We begin with a 63-residue minibinder and its target, a chalcone isomerase domain-containing protein from a Chthoniobacterales bacterium.

Here is the target: MIRCGHQLFFLLCAVGFTAAAVGDELLPGSTHRLVFRDVDGHDLSTAEGRVTIITVVTRRNEEKAREIAALVPEYAVGDPQYRYITMVNFQQKLARPLHGLTRAIIRRRLDAEARDLQERYTERQLTRDARQDVSVVADFDGRALAQLGLSPDTDEIAVFVFNRQGKLIARWSDVPPPDALPKAIAAAEQRVQ

And here is the starting design: PSEQMKREFIEFVDEYVASGEISEKHAQQLLAMKKELLETGKMTDDMKMVFFFYMYFKKNFGN

The binder has three helices, and the third makes most of the contacts. Its Met49, Phe53 and Phe57 lie along a hydrophobic stretch of the target that includes Val88, Phe90 and Ile106, bordered by Arg59 and Arg109. The second helix covers target Leu98 and Leu101, while the first reaches target Ile105 and Arg108.

All structures and binding effects here are computed rather than measured. We compare each mutant with the best design so far, which we call the template.

## Mutant 1: L30Y, F52Q, N60Q

Relative to the template, these swaps are predicted to strongly disfavor complex formation. Binder Leu30 normally rests on target Leu101 and binder Phe52 on target Arg59 and Glu62, while binder Asn60 grazes target Arg66. The mutant cannot be placed reliably, so contacts cannot tell us which swap is responsible.

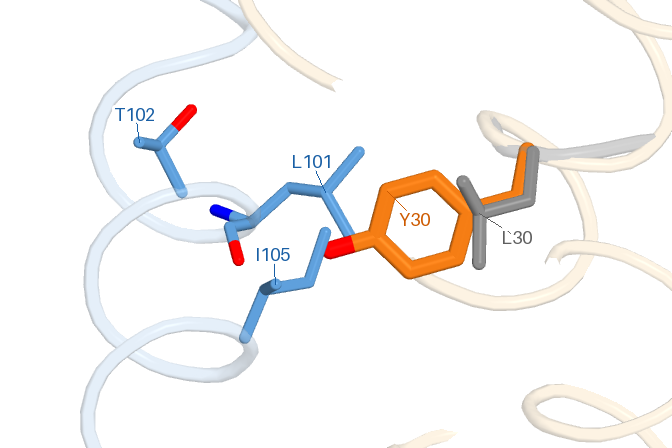
L30Y, laid onto the template's pose near target Leu101, Thr102 and Ile105, with the old side chain gray, the new one orange and target residues blue. The close-ups each come from a single predicted structure, whose polar contacts are dashed; only those that persist from model to model count as bonds in the text.

## Mutant 2: Y54D

Taken alone, Y54D is expected to make the binder hold the target more tightly. The tyrosine, on the third helix, leans on target Ile105. Aspartate keeps that contact and adds a salt bridge and a backbone hydrogen bond with target Arg109, so charge pairing plausibly explains the gain. This becomes our template.

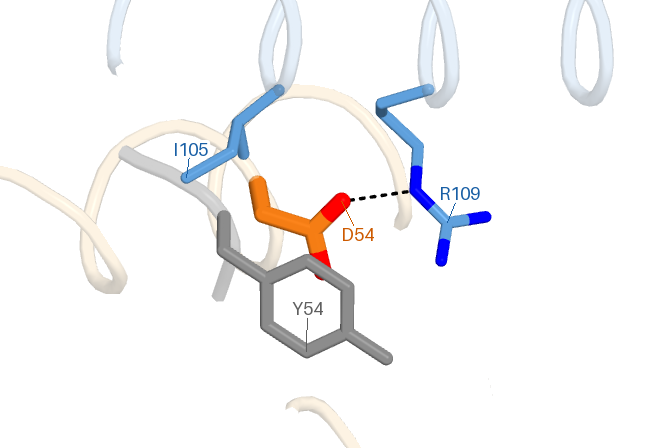
Y54D beside target Ile105 and Arg109.

## Mutant 3: Q29F, D45E

This pair is predicted to be detrimental to binding. Binder Gln29 hydrogen-bonds to the backbone of target Pro97, whereas phenylalanine can only lie against Pro97 and Leu98. Binder Glu45 gains a salt bridge to target Arg59, perhaps too little to repay the lost bond. We keep the template.

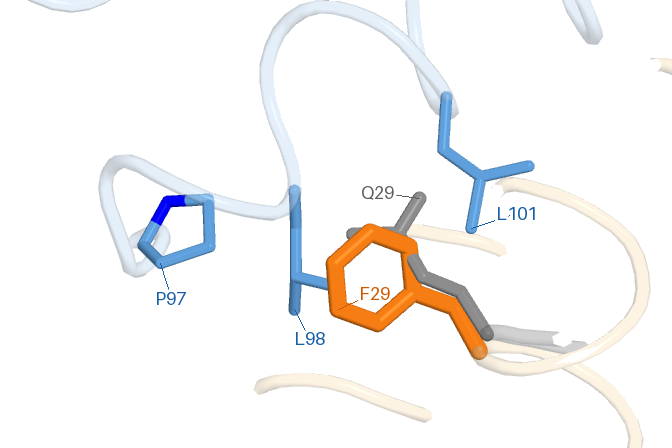
Q29F beside target Pro97, Leu98 and Leu101.

## Mutant 4: L30Y, F53M, F57G

So, this mutant versus the template: it is predicted to bind far more weakly. Binder Tyr30 and Met53 still find hydrophobic partners. But Phe57 nestles among target Thr86, Val88, Ile106, Arg109, Leu110 and Val136, and glycine vacates that pocket. Since glycine also destabilizes helices, F57G is our main suspect.

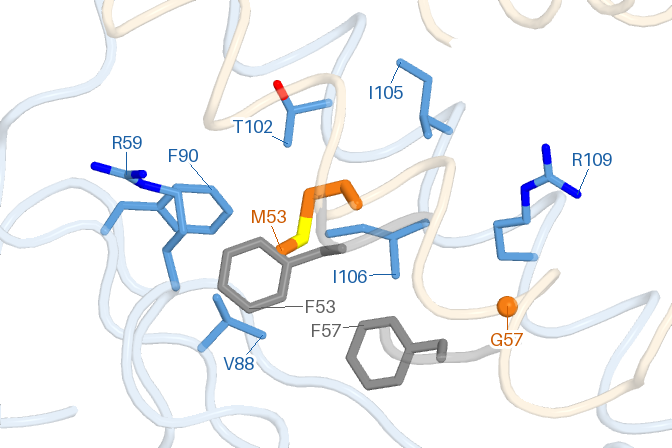
F53M and F57G among target Val88, Phe90, Ile106 and Arg109.

## Mutant 5: Y16Q, H26W, K58E

The modelled interaction with the target suffers. Binder Gln16 trades tyrosine's packing against target Ile105 and Arg108 for a hydrogen bond to Arg108. Binder Trp26 spreads across target Gly100, Leu101 and Ala104. K58E removes a positive charge beside target Arg109, but the glutamate hardly reaches it. These mixed changes identify no clear culprit.

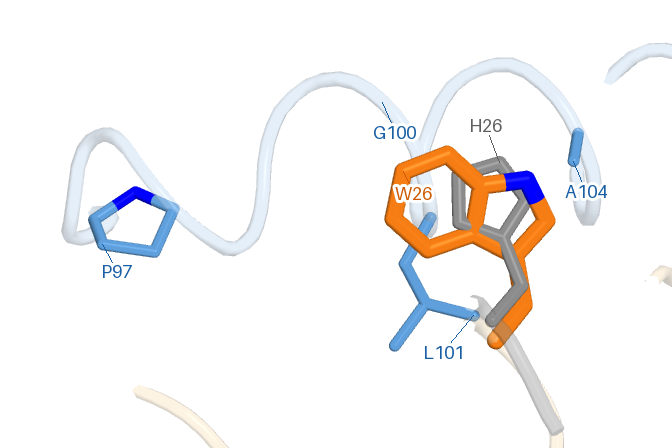
H26W beside target Pro97, Gly100, Leu101 and Ala104.

## Mutant 6: Y16T, E21D, N60M

Together, these swaps seem to favor formation of the modelled complex. Binder Thr16 gives up target Ile105 but stays against Arg108, where the binder's loop residue Asp21 preserves the salt bridge and adds packing. Binder Met60 reaches target Ala65 as well as Arg66, and methionine generally suits a helix better than asparagine. We cannot divide the credit, and all three enter the template.

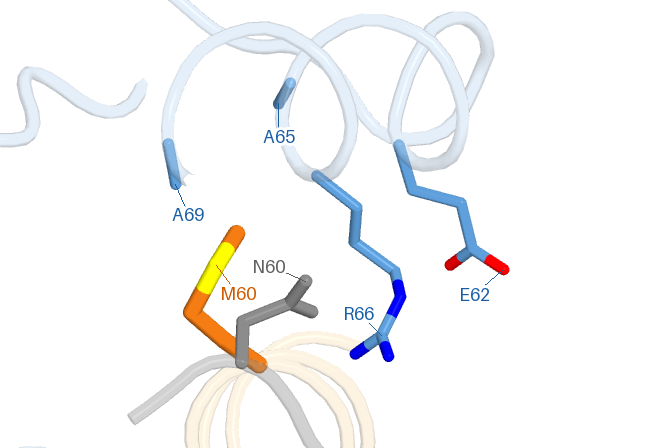
N60M near target Glu62, Ala65, Arg66 and Ala69.

## Mutant 7: T16Y, H26M, F57S

This mutant is predicted to bind less tightly than the template. Binder Tyr16 recovers target Ile105, and binder Met26 adds target Ala104. Binder Ser57, however, abandons the hydrophobic pocket, touching target Arg109 and hydrogen-bonding to Glu113. A polar contact is probably poor compensation for a buried ring.

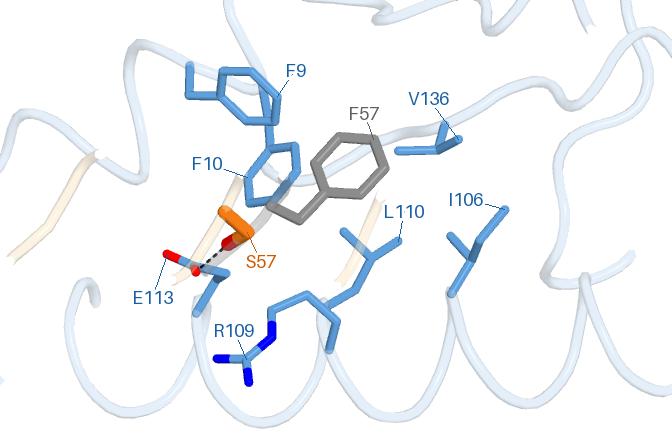
F57S near target Ile106, Arg109, Leu110, Glu113 and Val136.

## Mutant 8: M49D, Y56F

These two swaps are expected to be neutral for binding. Binder Asp49 loses methionine's contact with target Leu94 but forms a salt bridge with target Arg59, possibly an even trade. Binder Phe56 keeps tyrosine's target partners, Val57, Glu62 and Ala65, suggesting that the hydroxyl is dispensable. The template stays.

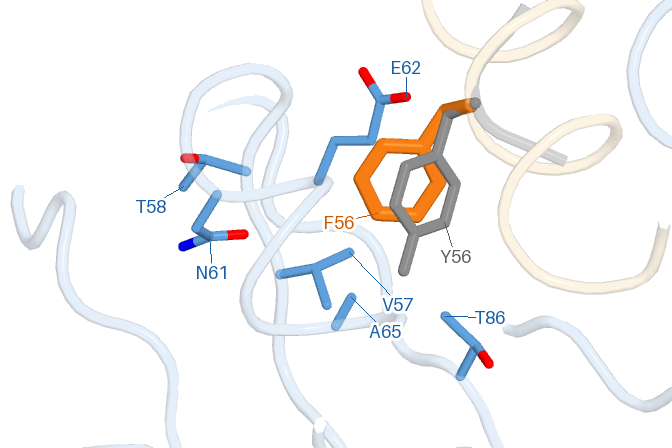
Y56F beside target Val57, Glu62 and Ala65.

## Mutant 9: D21E, F53V

Set against the template, this mutant is predicted to bind more tightly. Binder position 21 returns to glutamate, with the same contacts to target Arg108. Binder Val53 keeps target Phe90 and Ile106, leaves Arg59 and Val88, and picks up Thr102. The smaller side chain may let the helix settle better, although neither swap is tested alone. Both go into the template.

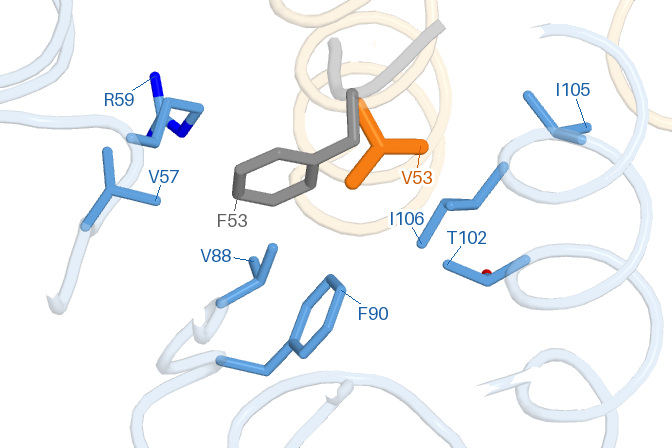
F53V among target Arg59, Val88, Phe90, Thr102 and Ile106.

## Mutant 10: K48L, M49D, M55R

The computed interaction is essentially unaffected. Binder Leu48 rests on target Arg59 as lysine does, and M49D again exchanges target Leu94 for a salt bridge to Arg59. Binder position 55, previously without a steady partner, now pairs with target Glu62. Exposed salt bridges may gain little over contact with water, and we keep the template.

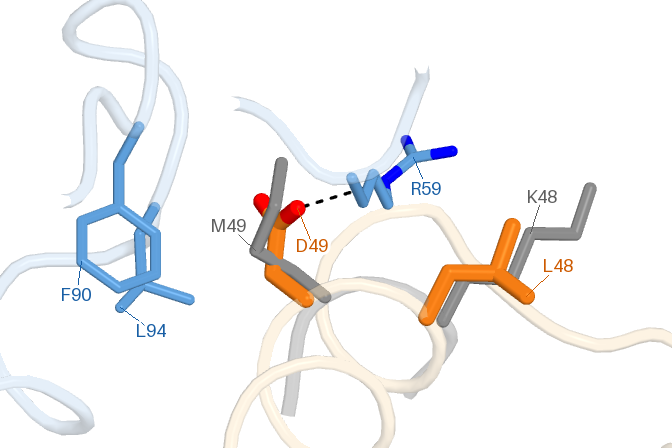
M49D and K48L near target Arg59, Phe90 and Leu94.

## Mutant 11: M49D, Y56F, N63R

Relative to the template, these swaps seem to leave predicted complex formation unchanged. Binder Asp49 pairs with target Arg59, and binder Phe56 stays against target Val57, Glu62 and Ala65. At the binder's tip, arginine loses Asn63's hydrogen bonds to target Arg109, so those bonds are perhaps minor, or compensated. Nothing carries forward.

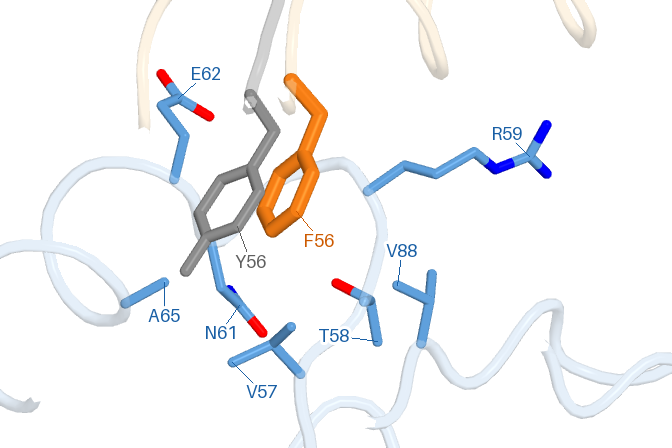
Y56F among target Val57, Arg59, Asn61, Glu62 and Ala65.

## Mutant 12: D46T, D54F, N63R

This combination is expected to loosen binding. D46T loses a hydrogen bond to the backbone of target Ala95, D54F loses the salt bridge to target Arg109, and the binder's last residue moves from Arg109 to target Ala70 and Val72. Given the predicted gain from Y54D alone, losing Asp54 is the likeliest cause.

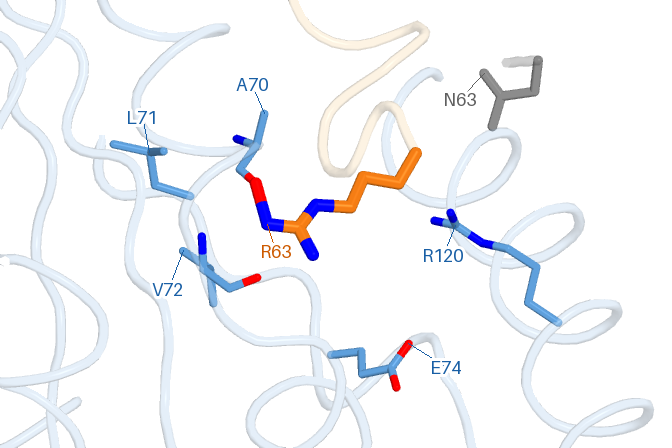
N63R near target Ala70, Leu71 and Val72, with the old binder laid onto the new pose.

## Mutant 13: Q29S, F57V, F61Y

These swaps are predicted to be detrimental relative to the template. Binder Ser29 loses the hydrogen bond to target Pro97, and F61Y exchanges target Arg109 for Val134. Binder Val57 reaches only target Arg109 and Leu110, missing most of the pocket. Being hydrophobic may not be enough there without size.

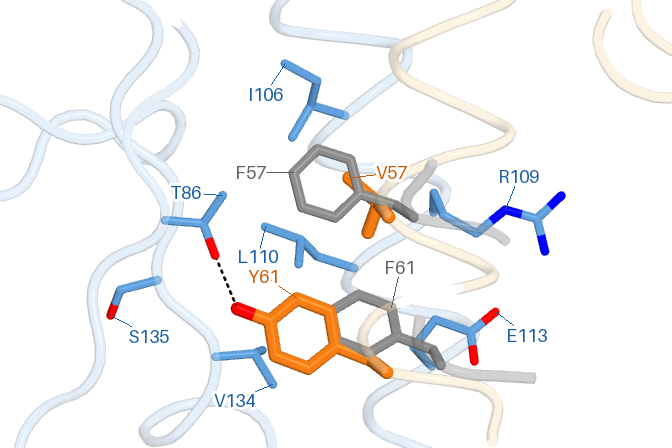
F57V and F61Y near target Ile106, Arg109, Leu110, Glu113 and Val134.

## Mutant 14: H26Q, Q29M

So, mutant versus template: their predicted binding is about the same. On the second helix, Gln26 keeps only target Leu101 among histidine's partners. Binder Met29 loses glutamine's hydrogen bond but lies across target Pro97, Leu98 and Leu101, and that flexible packing may compensate. We adopt neither swap.

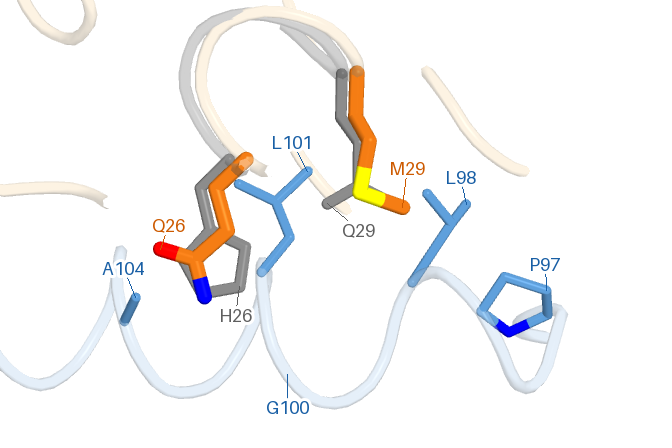
Q29M and H26Q along target Pro97, Leu98, Gly100, Leu101 and Ala104.

## Mutant 15: I10V, D46N

The predicted interaction is much the same. Neither side chain at binder position 10 has a lasting target contact. Binder Asn46 keeps aspartate's hydrogen bond to the backbone of target Ala95 and its contact with Leu98, so the charge appears unnecessary. The template stands.

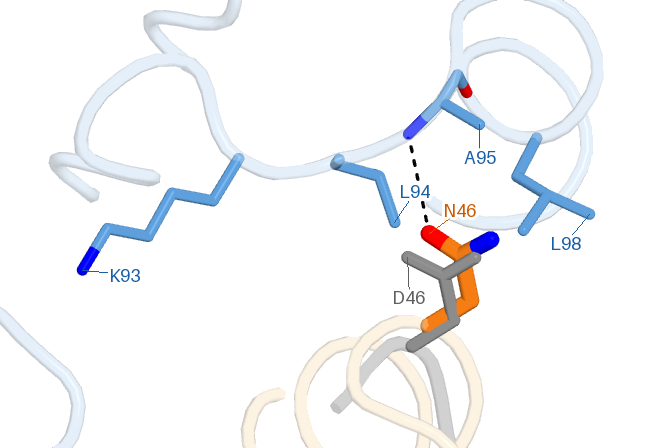
D46N beside target Lys93, Leu94, Ala95 and Leu98.

## Mutant 16: F52W, F57D

This pair seems to disfavor formation of the modelled complex. Binder Trp52 keeps target Thr58 and Arg59, adding Val88 and a hydrogen bond to Glu62. Binder Asp57 merely brushes target Arg109 and Glu113. Burying a charge is costly, and the lost pocket contacts probably outweigh anything tryptophan offers.

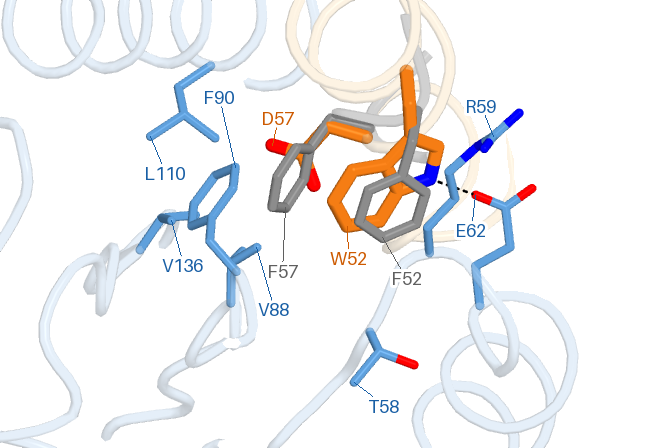
F52W and F57D near target Arg59, Glu62, Val88, Leu110 and Val136.

## Mutant 17: V53D, Y56F

This mutant is expected to bind about as tightly as the template. Binder Asp53 gives up target Phe90, Thr102 and Ile106 for a salt bridge with Arg59, while binder Phe56 shifts toward target Thr58, Arg59 and Val88. The nearby arginine may be what makes an acid tolerable here. The template is unchanged.

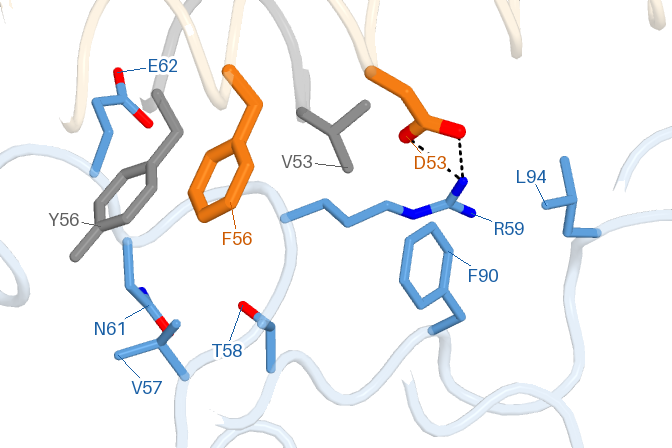
Y56F and V53D near target Thr58, Arg59, Glu62 and Phe90.

## What this target wants

The best of the series is mutant 9, which differs from the start by Y16T, F53V, Y54D and N60M and is predicted to bind far better.

Here is its sequence: PSEQMKREFIEFVDETVASGEISEKHAQQLLAMKKELLETGKMTDDMKMVFFVDMYFKKMFGN

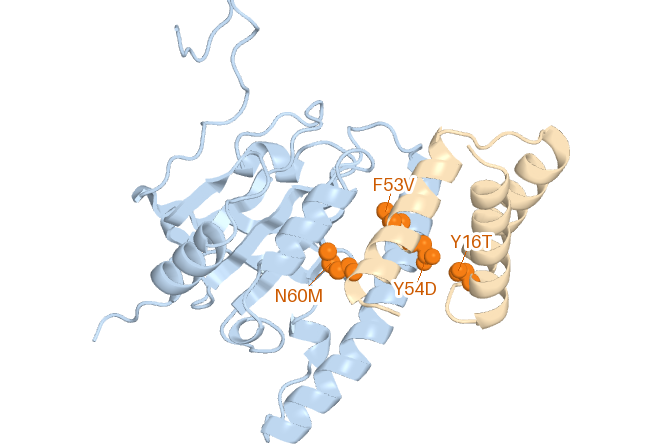
The final complex, with the target pale blue, the binder pale orange and side chains that differ from the start as orange spheres.

The predictions favor a third helix with a large hydrophobic anchor, Phe57, in the pocket around target Val88, Ile106 and Val136, and an acid, Asp54, facing target Arg109. Only Asp54 has its benefit isolated, but every mutant replacing Phe57 fares worse.

Around that core, they favor binder Thr16 and Glu21 beside target Arg108, with Val53 and Met60 on the third helix, though each arrives alongside other swaps. Binder position 53 appears not to need a ring, and position 29 accommodates glutamine or methionine against target Pro97. Binder Asn46, Asp49 and Phe56 look tolerable without offering a gain.

The predictions argue against small or polar residues at binder position 57, aromatic rings at 54 and, more tentatively, tyrosine at 30. They also caution against simply collecting salt bridges: pairing with target Arg109 accompanies a predicted gain, while pairing with target Arg59 repeatedly does not.